# Side-chain replacements in a minibinder against an archaeal GTP-binding protein

Target, a GTP-binding protein from Archaea: MTNVGLLGDVSVGKTSILRLFVRYLNKGDIENVEGGRKCTVVKTDFSGEATIPGGDKENKLNEKETKTIHPNRLVFREDDTNKAHTIFAPGGDRKRAVVKMGIITISRIATQVIAVFSCDRELDEQFEFFNDVRFFPDKIYVAINKIDLLEGDRDGKLDEMQEKINKFFEKRKIGINEYFYTCGETIDNFEEVEKFNNHVAEMILKITTTH

Starting minibinder: QKPLTEEQLEELKVLRVEISIAKEYLHKHRDEYIYLKSQGDKSDPVIRYEEVQALLKEKQEEYERTKNNQ

Predicted starting complex, target first:
Amino acid sequence: MTNVGLLGDVSVGKTSILRLFVRYLNKGDIENVEGGRKCTVVKTDFSGEATIPGGDKENKLNEKETKTIHPNRLVFREDDTNKAHTIFAPGGDRKRAVVKMGIITISRIATQVIAVFSCDRELDEQFEFFNDVRFFPDKIYVAINKIDLLEGDRDGKLDEMQEKINKFFEKRKIGINEYFYTCGETIDNFEEVEKFNNHVAEMILKITTTH
Amino acid sequence: QKPLTEEQLEELKVLRVEISIAKEYLHKHRDEYIYLKSQGDKSDPVIRYEEVQALLKEKQEEYERTKNNQ
């Protein structure tokens, strides 16, 4: 059984990644990607994302303020081995104590970590999230998400992002096993969307099933 | 009585960690909370403490339901 922490700042697309993977499981598309196999969804809990910490009056989700705030959770099982795996994705508002506890909980229980960064925001702001992660495995995985939003020289921009991310984690004595380039959305105007959607499923399968 | 599944046993392990972290937070901030509450304070430290109290209660109840296969 593998516990995976899907960690990253607000709006990097953690929920979109997790929901896309659930869709692959439910539709059987998971069998058609590299390393694909039959898997069954055991449990989903996305209630933590529907909760708006602090009662934001501009958001029509205020009625959910009274619910417990906890990480989004997916449990799925490989059908042939009967091995179960859990993916945790915490809420994003680090100003809330309960959200920080979710981040700390995940850092204590996760045997694998995927650090998620988005292409549409400054990395310095995204690095701040990781100050609340108390425990890391010696080596982690990194997803550079929202690839569809990179304009111009994609390869050059990704190289620059990877260099900055490498430096951030090296300074903290954390190794990086592998980078993944992902898109968690089904976007009509992005020709390569299927490729980068498949990368989401392939990433999660590889990281959960690495023996 | 049905035996717990492997998934339920793992849920209990996770719930124990969540409960431990919540208890640690409440212990660390208990004196601050008591003082602020006694002054009628309703600021962020008071709100955060009460949210953690509610979280702890919910996780303890979930733990008991899962342990008893309910």
């Amino acid at each position: 059984m593998t516990n995976v922490g899907l960690l990253g700042d607000v709006s990097v697309g953690k929920t979109s990644i997790l929901r896309l993977f659930v869709r692959y499981l439910n539709k059987g598309d998971i069998e058609n990607v590299e390393g694909g196999r039959k898997c069954t969804v055991v449990k989903t809990d996305f209630s933590g994302e529907a909760t708006i910490p602090g009662g934001d009056k501009e958001n029509k989700l205020n009625e959910k303020e009274t619910k417990t705030i906890h990480p989004n959770r997916l449990v799925f099982r490989e059908d042939d081995t009967n091995k179960a795996h859990t993916i945790f994705a915490p809420g994003g508002d680090r100003k809330r104590a309960v959200v920080k506890m979710g981040i700390i909980t995940i850092s204590r229980i996760a045997t694998q970590v995927i650090a998620v960064f988005s292409c549409d925001r400054e990395l310095d702001e995204q690095f701040e999230f990781f100050n609340d992660v108390r425990f890391f495995p010696d080596k982690i995985y990194v997803a550079i998400n929202k690839i569809d939003l990179l304009e111009g020289d994609r390869d050059g921009k990704l190289d620059e992002m990877q260099e900055k991310i490498n430096k951030f984690f090296e300074k903290r004595k954390i190794g990086i096993n592998e980078y993944f380039y992902t898109c968690g959305e089904t976007i009509d105007n992005f020709e390569e969307v299927e490729k980068f959607n498949n990368h989401v499923a392939e990433m999660i399968l590889k990281i959960t099933t690495t023996h | 009585q049905k035996p717990l599944t492997e998934e339920q046993l793992e849920e209990l392990k996770v719930l124990r960690v969540e409960i431990s972290i919540a208890k640690e937070y409440l212990h660390k901030h208990r004196d601050e909370y008591i003082y602020l509450k006694s002054q009628g304070d309703k600021s962020d430290p008071v709100i955060r403490y009460e949210e953690v109290q509610a979280l702890l209660k919910e996780k303890q109840e979930e733990y008991e339901r899962t342990k008893n296969n309910q």

All structures and changes in binding described here come from computation, not from measurement.

## E10T

Replacement E10T leaves predicted affinity about level with the starting design, which remains the reference, the best design so far. In binder helix 1, E10 rests against target M1 and hydrogen-bonds to target N3. The candidate cannot be placed reliably, so whether threonine makes up for these contacts is unknown.

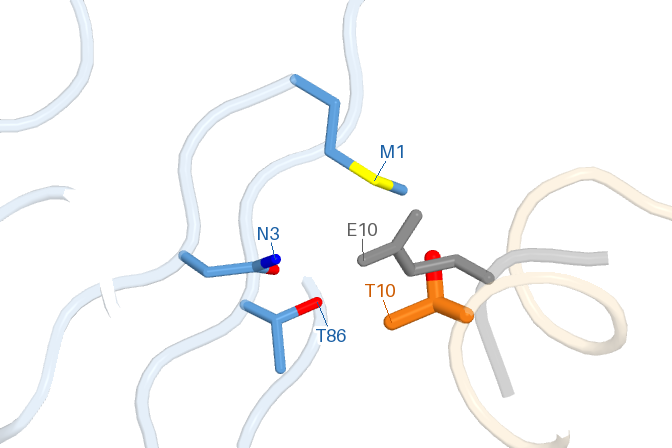
E10T beside target M1, N3 and T86, with the old side chain gray, the new one orange and target residues blue. Each close-up shows one of several predicted models, with close polar atoms joined by dashes; the text goes by what most predictions agree on, which may be fewer bonds.

## E6P

Computed binding holds steady with E6P, and the reference is unchanged. E6, early in helix 1, lies against target M1, which proline only grazes. That contact appears to contribute little.

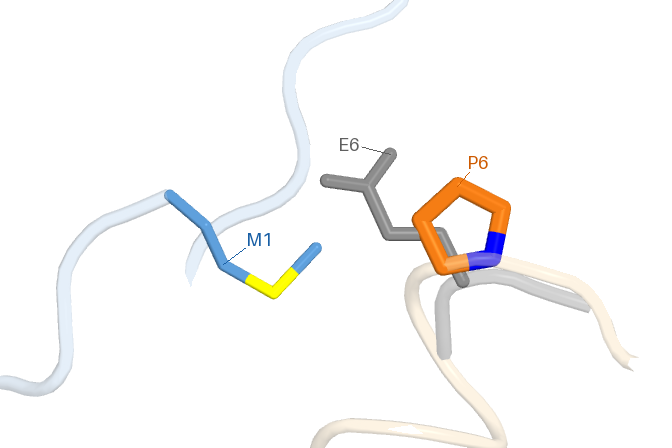
E6P beside target M1.

## Y25I/K59I

Y25I/K59I is predicted to weaken binding and is set aside. In the reference, Y25 of helix 1 covers target A97 and M101, while K59 of helix 2 sits near the like-charged target R73. Losing the aromatic ring may cost more than relieving the repulsion returns, but the candidate's placement is uncertain and the replacements cannot be judged separately.

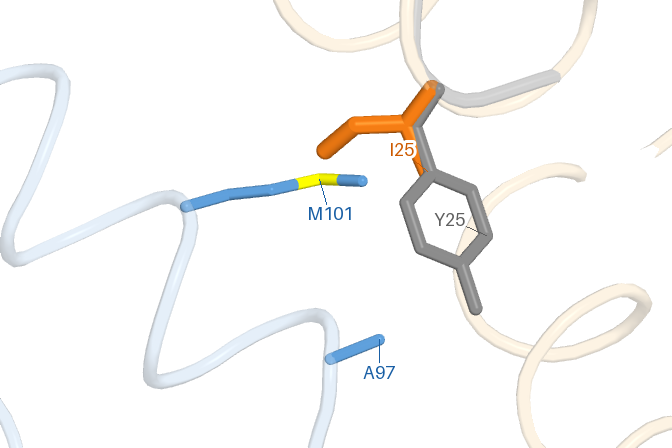
Y25I laid onto the reference pose, with target A97 and M101.

## L55Y

Predicted affinity is far higher with L55Y, which becomes the reference. Leucine at this helix 2 position meets target V98, whereas tyrosine reaches both V98 and M101. Binder A22 also comes into contact with M101. The broad ring probably buries more of this nonpolar face of the target helix.

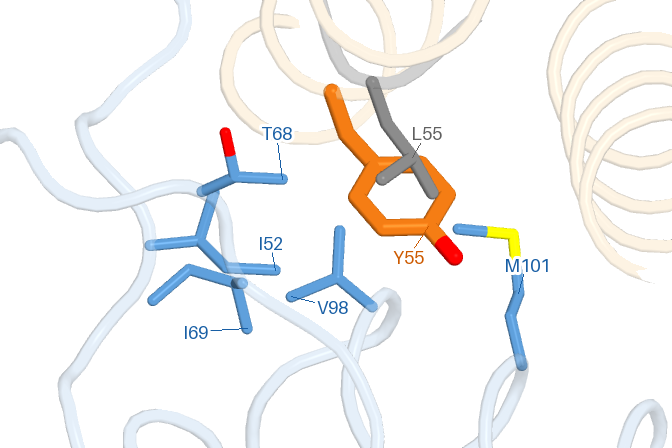
L55Y among target I52, T68, I69, V98 and M101.

## I21V/V52S

Computed binding goes up with I21V/V52S, and both replacements are carried forward. In helix 1, I21 contacts target M101, I104 and T105, and valine exchanges T105 for R108. In helix 2, V52 leans on target M101, while serine only brushes A97, V98 and M101. Binder E24 gains a salt bridge to target R108, and binder A22 leaves M101.

Smaller side chains may let the helices settle more comfortably around the target, although neither replacement can take the credit alone.

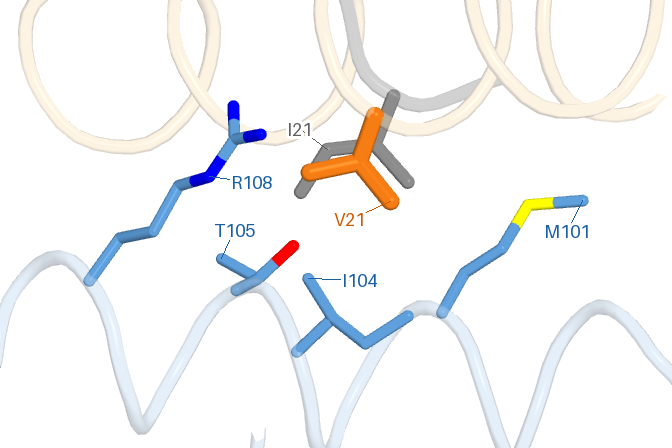
I21V with target M101, I104, T105 and R108.

## E58N

E58N makes no appreciable difference to predicted affinity and is not retained. E58 in helix 2 has only a glancing contact with target K67, and asparagine finds no lasting partner, suggesting a peripheral position.

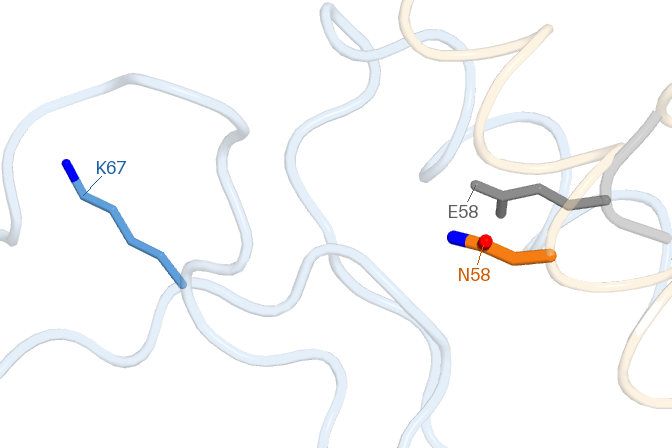
E58N near target K67.

## E6M/E58Q

With E6M/E58Q, computed binding stays about the same, so the reference stands. Methionine gives up the contact with target M1, and glutamine the faint one with target K67. As in the earlier candidates at these positions, neither glutamate seems essential.

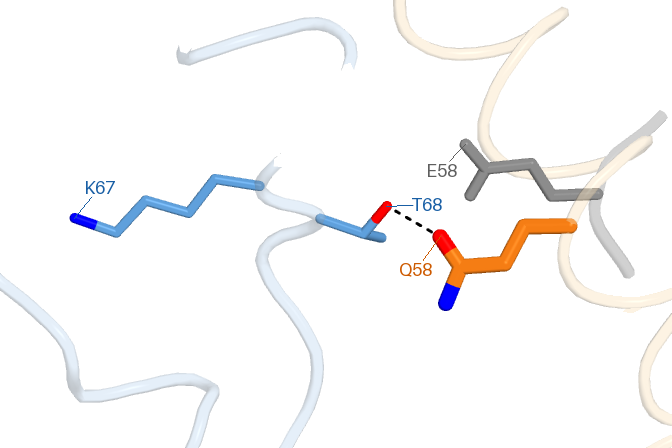
E58Q near target K67 and T68.

## E18T/S20Y/Y55L

Predicted affinity is far lower for E18T/S20Y/Y55L, and the candidate is dropped. In helix 1 of the reference, E18 lies against target T105 and S20 skims target R108. In helix 2, Y55 spans target V98 and M101. The candidate has no dependable bound arrangement to compare. Undoing the favorable L55Y is a likely cause, though the other replacements may contribute.

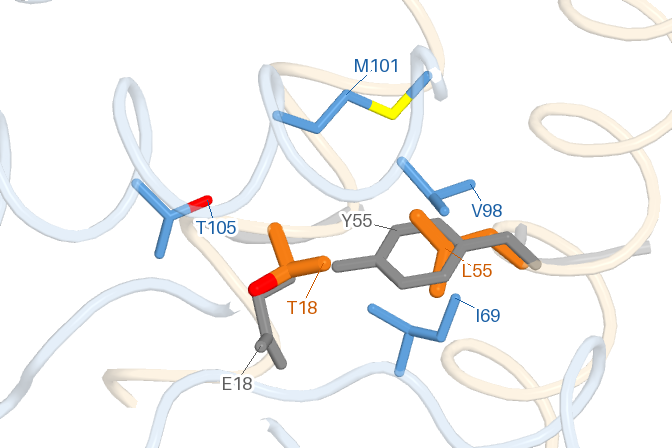
Y55L and E18T laid onto the reference pose, with target I69, V98, M101 and T105.

## E18K/R48M

Computed binding goes down sharply with E18K/R48M, and neither replacement is kept. Lysine retains only a trace of the contact E18 makes with target T105, while methionine in helix 2 meets target A97 as arginine does. The charge reversal is a plausible cause, since E18 pairs with target R73 in the starting design and lysine could be repelled there. It is not tested alone, however.

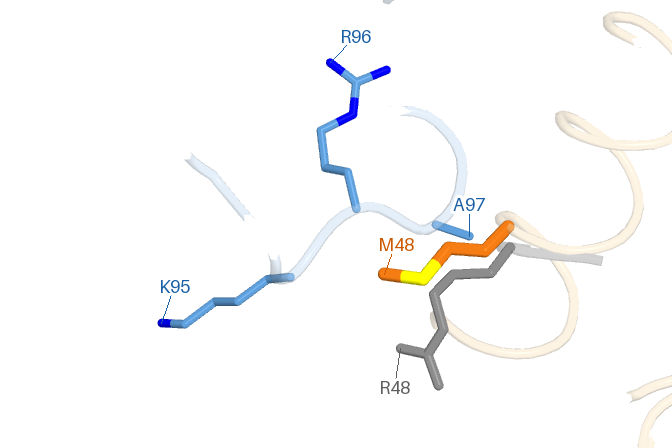
R48M beside target K95, R96 and A97.

## E11D/K13Y/R48D

E11D/K13Y/R48D is predicted to strengthen binding and becomes the reference. In helix 1, shortening the acid at position 11 moves its salt bridge from target K43 to R73. Y13 settles against target I109, where lysine has no stable partner. In helix 2, D48 preserves the contact with target A97.

Aspartate may also suit the positive charges of target K95 and R96 better than arginine does. The gain could come from this charge match, the new ion pair, the added nonpolar contact or a combination.

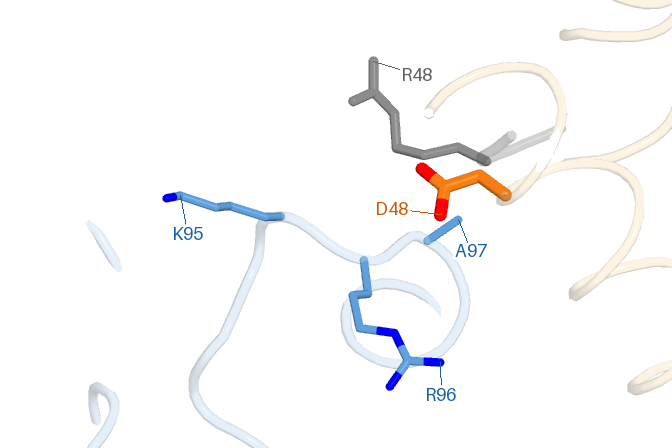
R48D beside target K95, R96 and A97.

## S52Y/Y55I

Candidate S52Y/Y55I has much lower predicted affinity and is discarded. Unlike the lightly engaged serine, Y52 presses against target A97 and M101 and hydrogen-bonds to the A97 backbone. I55 still meets target V98 and M101. Elsewhere, binder Y25 loses M101 and binder E10 loses its hydrogen bond to target N3.

A ring at position 52 may displace its neighbors, and branched isoleucine may cover the target less fully than tyrosine, even with the same partners.

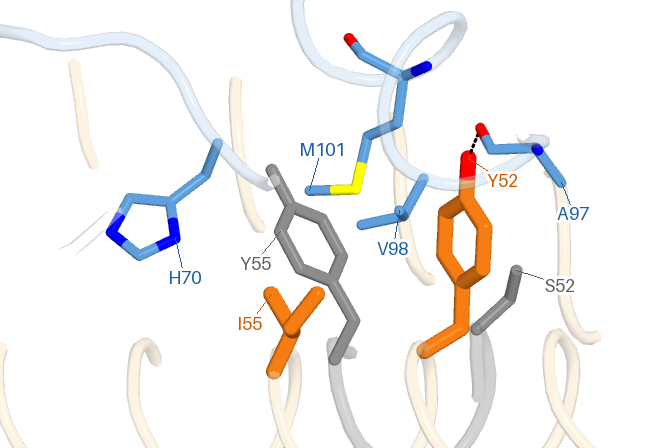
Y55I and S52Y with target H70, A97, V98 and M101.

## E6W

Predicted affinity is essentially unchanged by E6W, so the reference keeps its glutamate. Tryptophan maintains the contact with target M1 and extends to A84. Together with proline and methionine, it suggests that contacts made or lost here matter little.

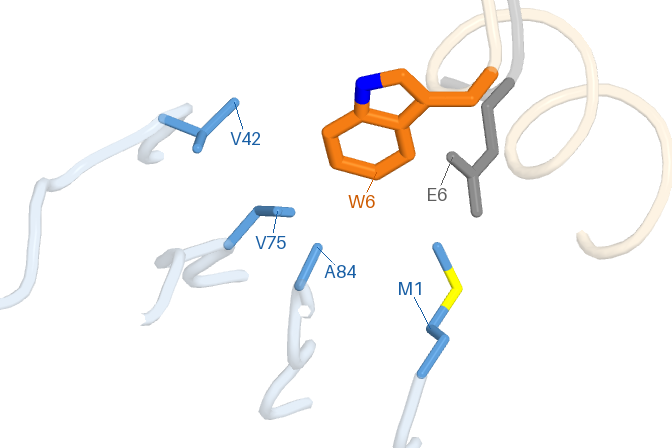
E6W with target M1, V42, V75 and A84, the old binder laid onto the new pose.

## E10N/V21L/I47K

E10N/V21L/I47K is predicted to weaken binding greatly and is not adopted. N10 preserves the contacts with target M1 and N3, and position 47 in helix 2 has no persistent partner before or after. L21 keeps target M101 and I104 but trades R108 for T105.

The binder also shifts. Its E7 gains target M1 and A84, and its Y25 gains V98, but its V17 leaves T105. The salt bridges from binder D11 to target R73 and from binder E24 to its current partner, target R134, both break. The longer leucine may drive this movement, although the other replacements could share in it.

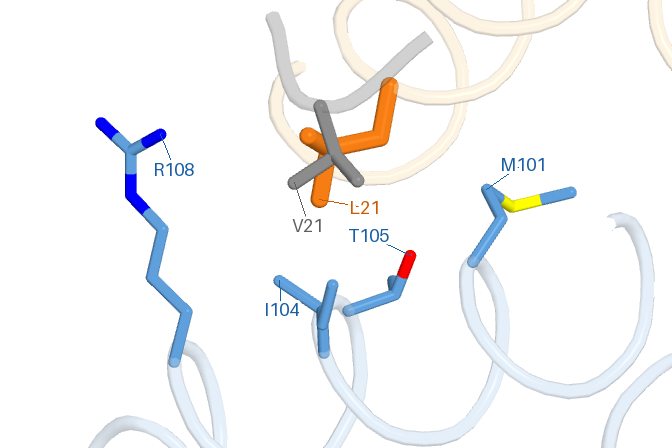
V21L with target M101, I104, T105 and R108.

## E7I/S20Y/S52W

Computed binding goes far down with E7I/S20Y/S52W, leaving the reference in place. Each new side chain firms up a marginal contact: I7 in helix 1 with target V42, Y20 with target R108, and W52 with target A97 and M101, including a hydrogen bond to the A97 backbone. Yet binder V21 loses M101, and binder Y25 loses both A97 and M101. The resemblance to the S52Y candidate suggests that bulk at position 52 keeps helix 1 from this surface.

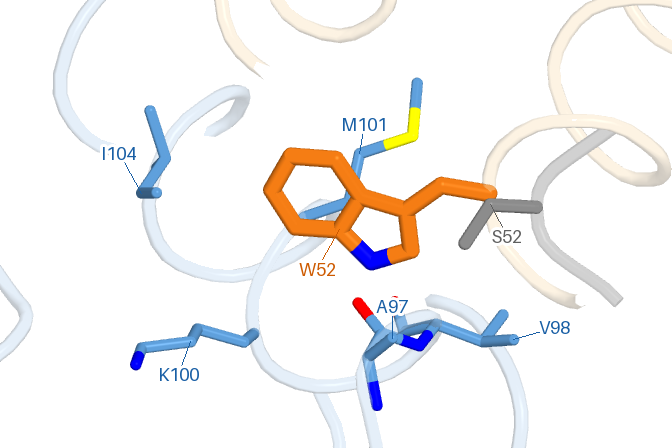
S52W among target A97, V98, K100, M101 and I104.

## V21L/E24D/E58D

For V21L/E24D/E58D, predicted affinity is lower, and the reference holds. L21 contacts target I104 and T105 but gives up M101 and R108. D24 lacks the salt bridge to target R134, probably because aspartate is too short. Binder V17 also loses target I109. Target I69 now meets binder Y55 and, faintly, D58, but this apparently does not compensate.

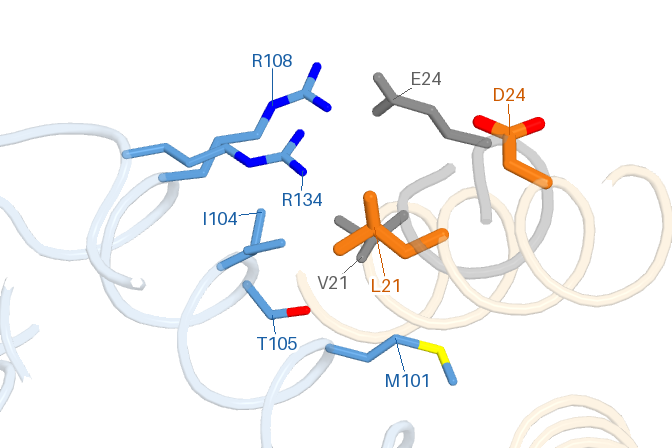
V21L and E24D with target M101, I104, T105, R108 and R134.

## V21L/D48N/Y55F

V21L/D48N/Y55F lowers predicted affinity by a wide margin and is not carried forward. Leucine again exchanges target R108 for T105, N48 adds a hydrogen bond to the backbone of target A97, and F55 retains target V98 and M101. These contacts do not explain so large a decline. Leucine's shape, the lost negative charge and the missing tyrosine hydroxyl are all possible causes.

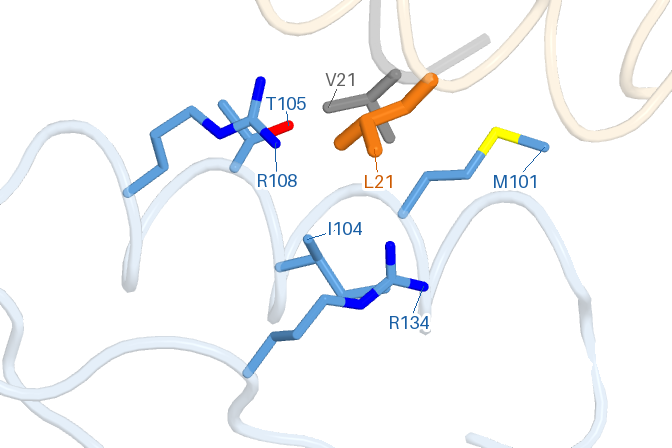
V21L with target M101, I104, T105, R108 and R134.

## E11D/K13Y/I21V/R48D/V52S/L55Y

The best design in the series combines L55Y, I21V/V52S and E11D/K13Y/R48D. Its predicted affinity is far higher than that of the starting design, and its interface is modelled with confidence.

Final sequence: QKPLTEEQLEDLYVLRVEISVAKEYLHKHRDEYIYLKSQGDKSDPVIDYEESQAYLKEKQEEYERTKNNQ

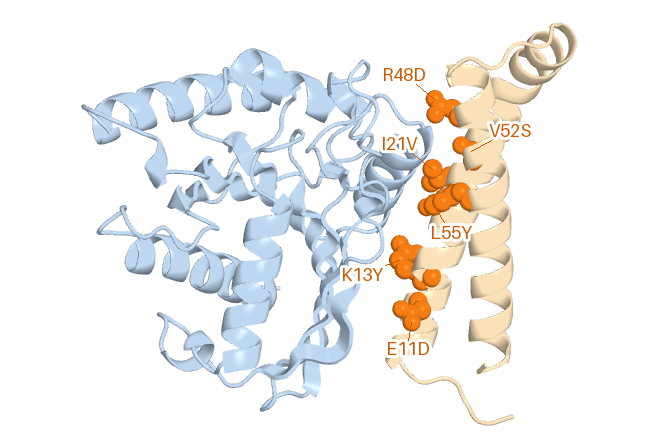
The whole final complex, with the target pale blue, the binder pale orange and side chains that differ from the start as orange spheres.

## What the predictions favor

The predictions favor nonpolar coverage of the target's helical surface from A97 to I109. Binder Y25 and Y55 cover the end around target A97, V98 and M101. Binder V21 and V17 follow the middle, and Y13 and V14 meet target I109, with V14 also reaching F88. Tyrosine at position 55 has the clearest support, being the only gain isolated by a single replacement.

Around this core, the favored design answers basic target residues with acids. Binder D11 pairs with target R73, E24 with R134 and E51 with R96. It also has glutamate at position 18 and aspartate at 48, though the evidence for both comes from combined replacements. Binder positions 6 and 58 tolerate variety.

Compact side chains are preferred at binder positions 21 and 52, where valine and serine appear to leave room for their neighbors. The predictions argue against leucine at 21, a large aromatic at 52, lysine at 18, a shorter acid at 24, and giving up Y25 or Y55, although each appears alongside other changes. Added local contacts seem a poor trade when they displace the binder's packing around target M101.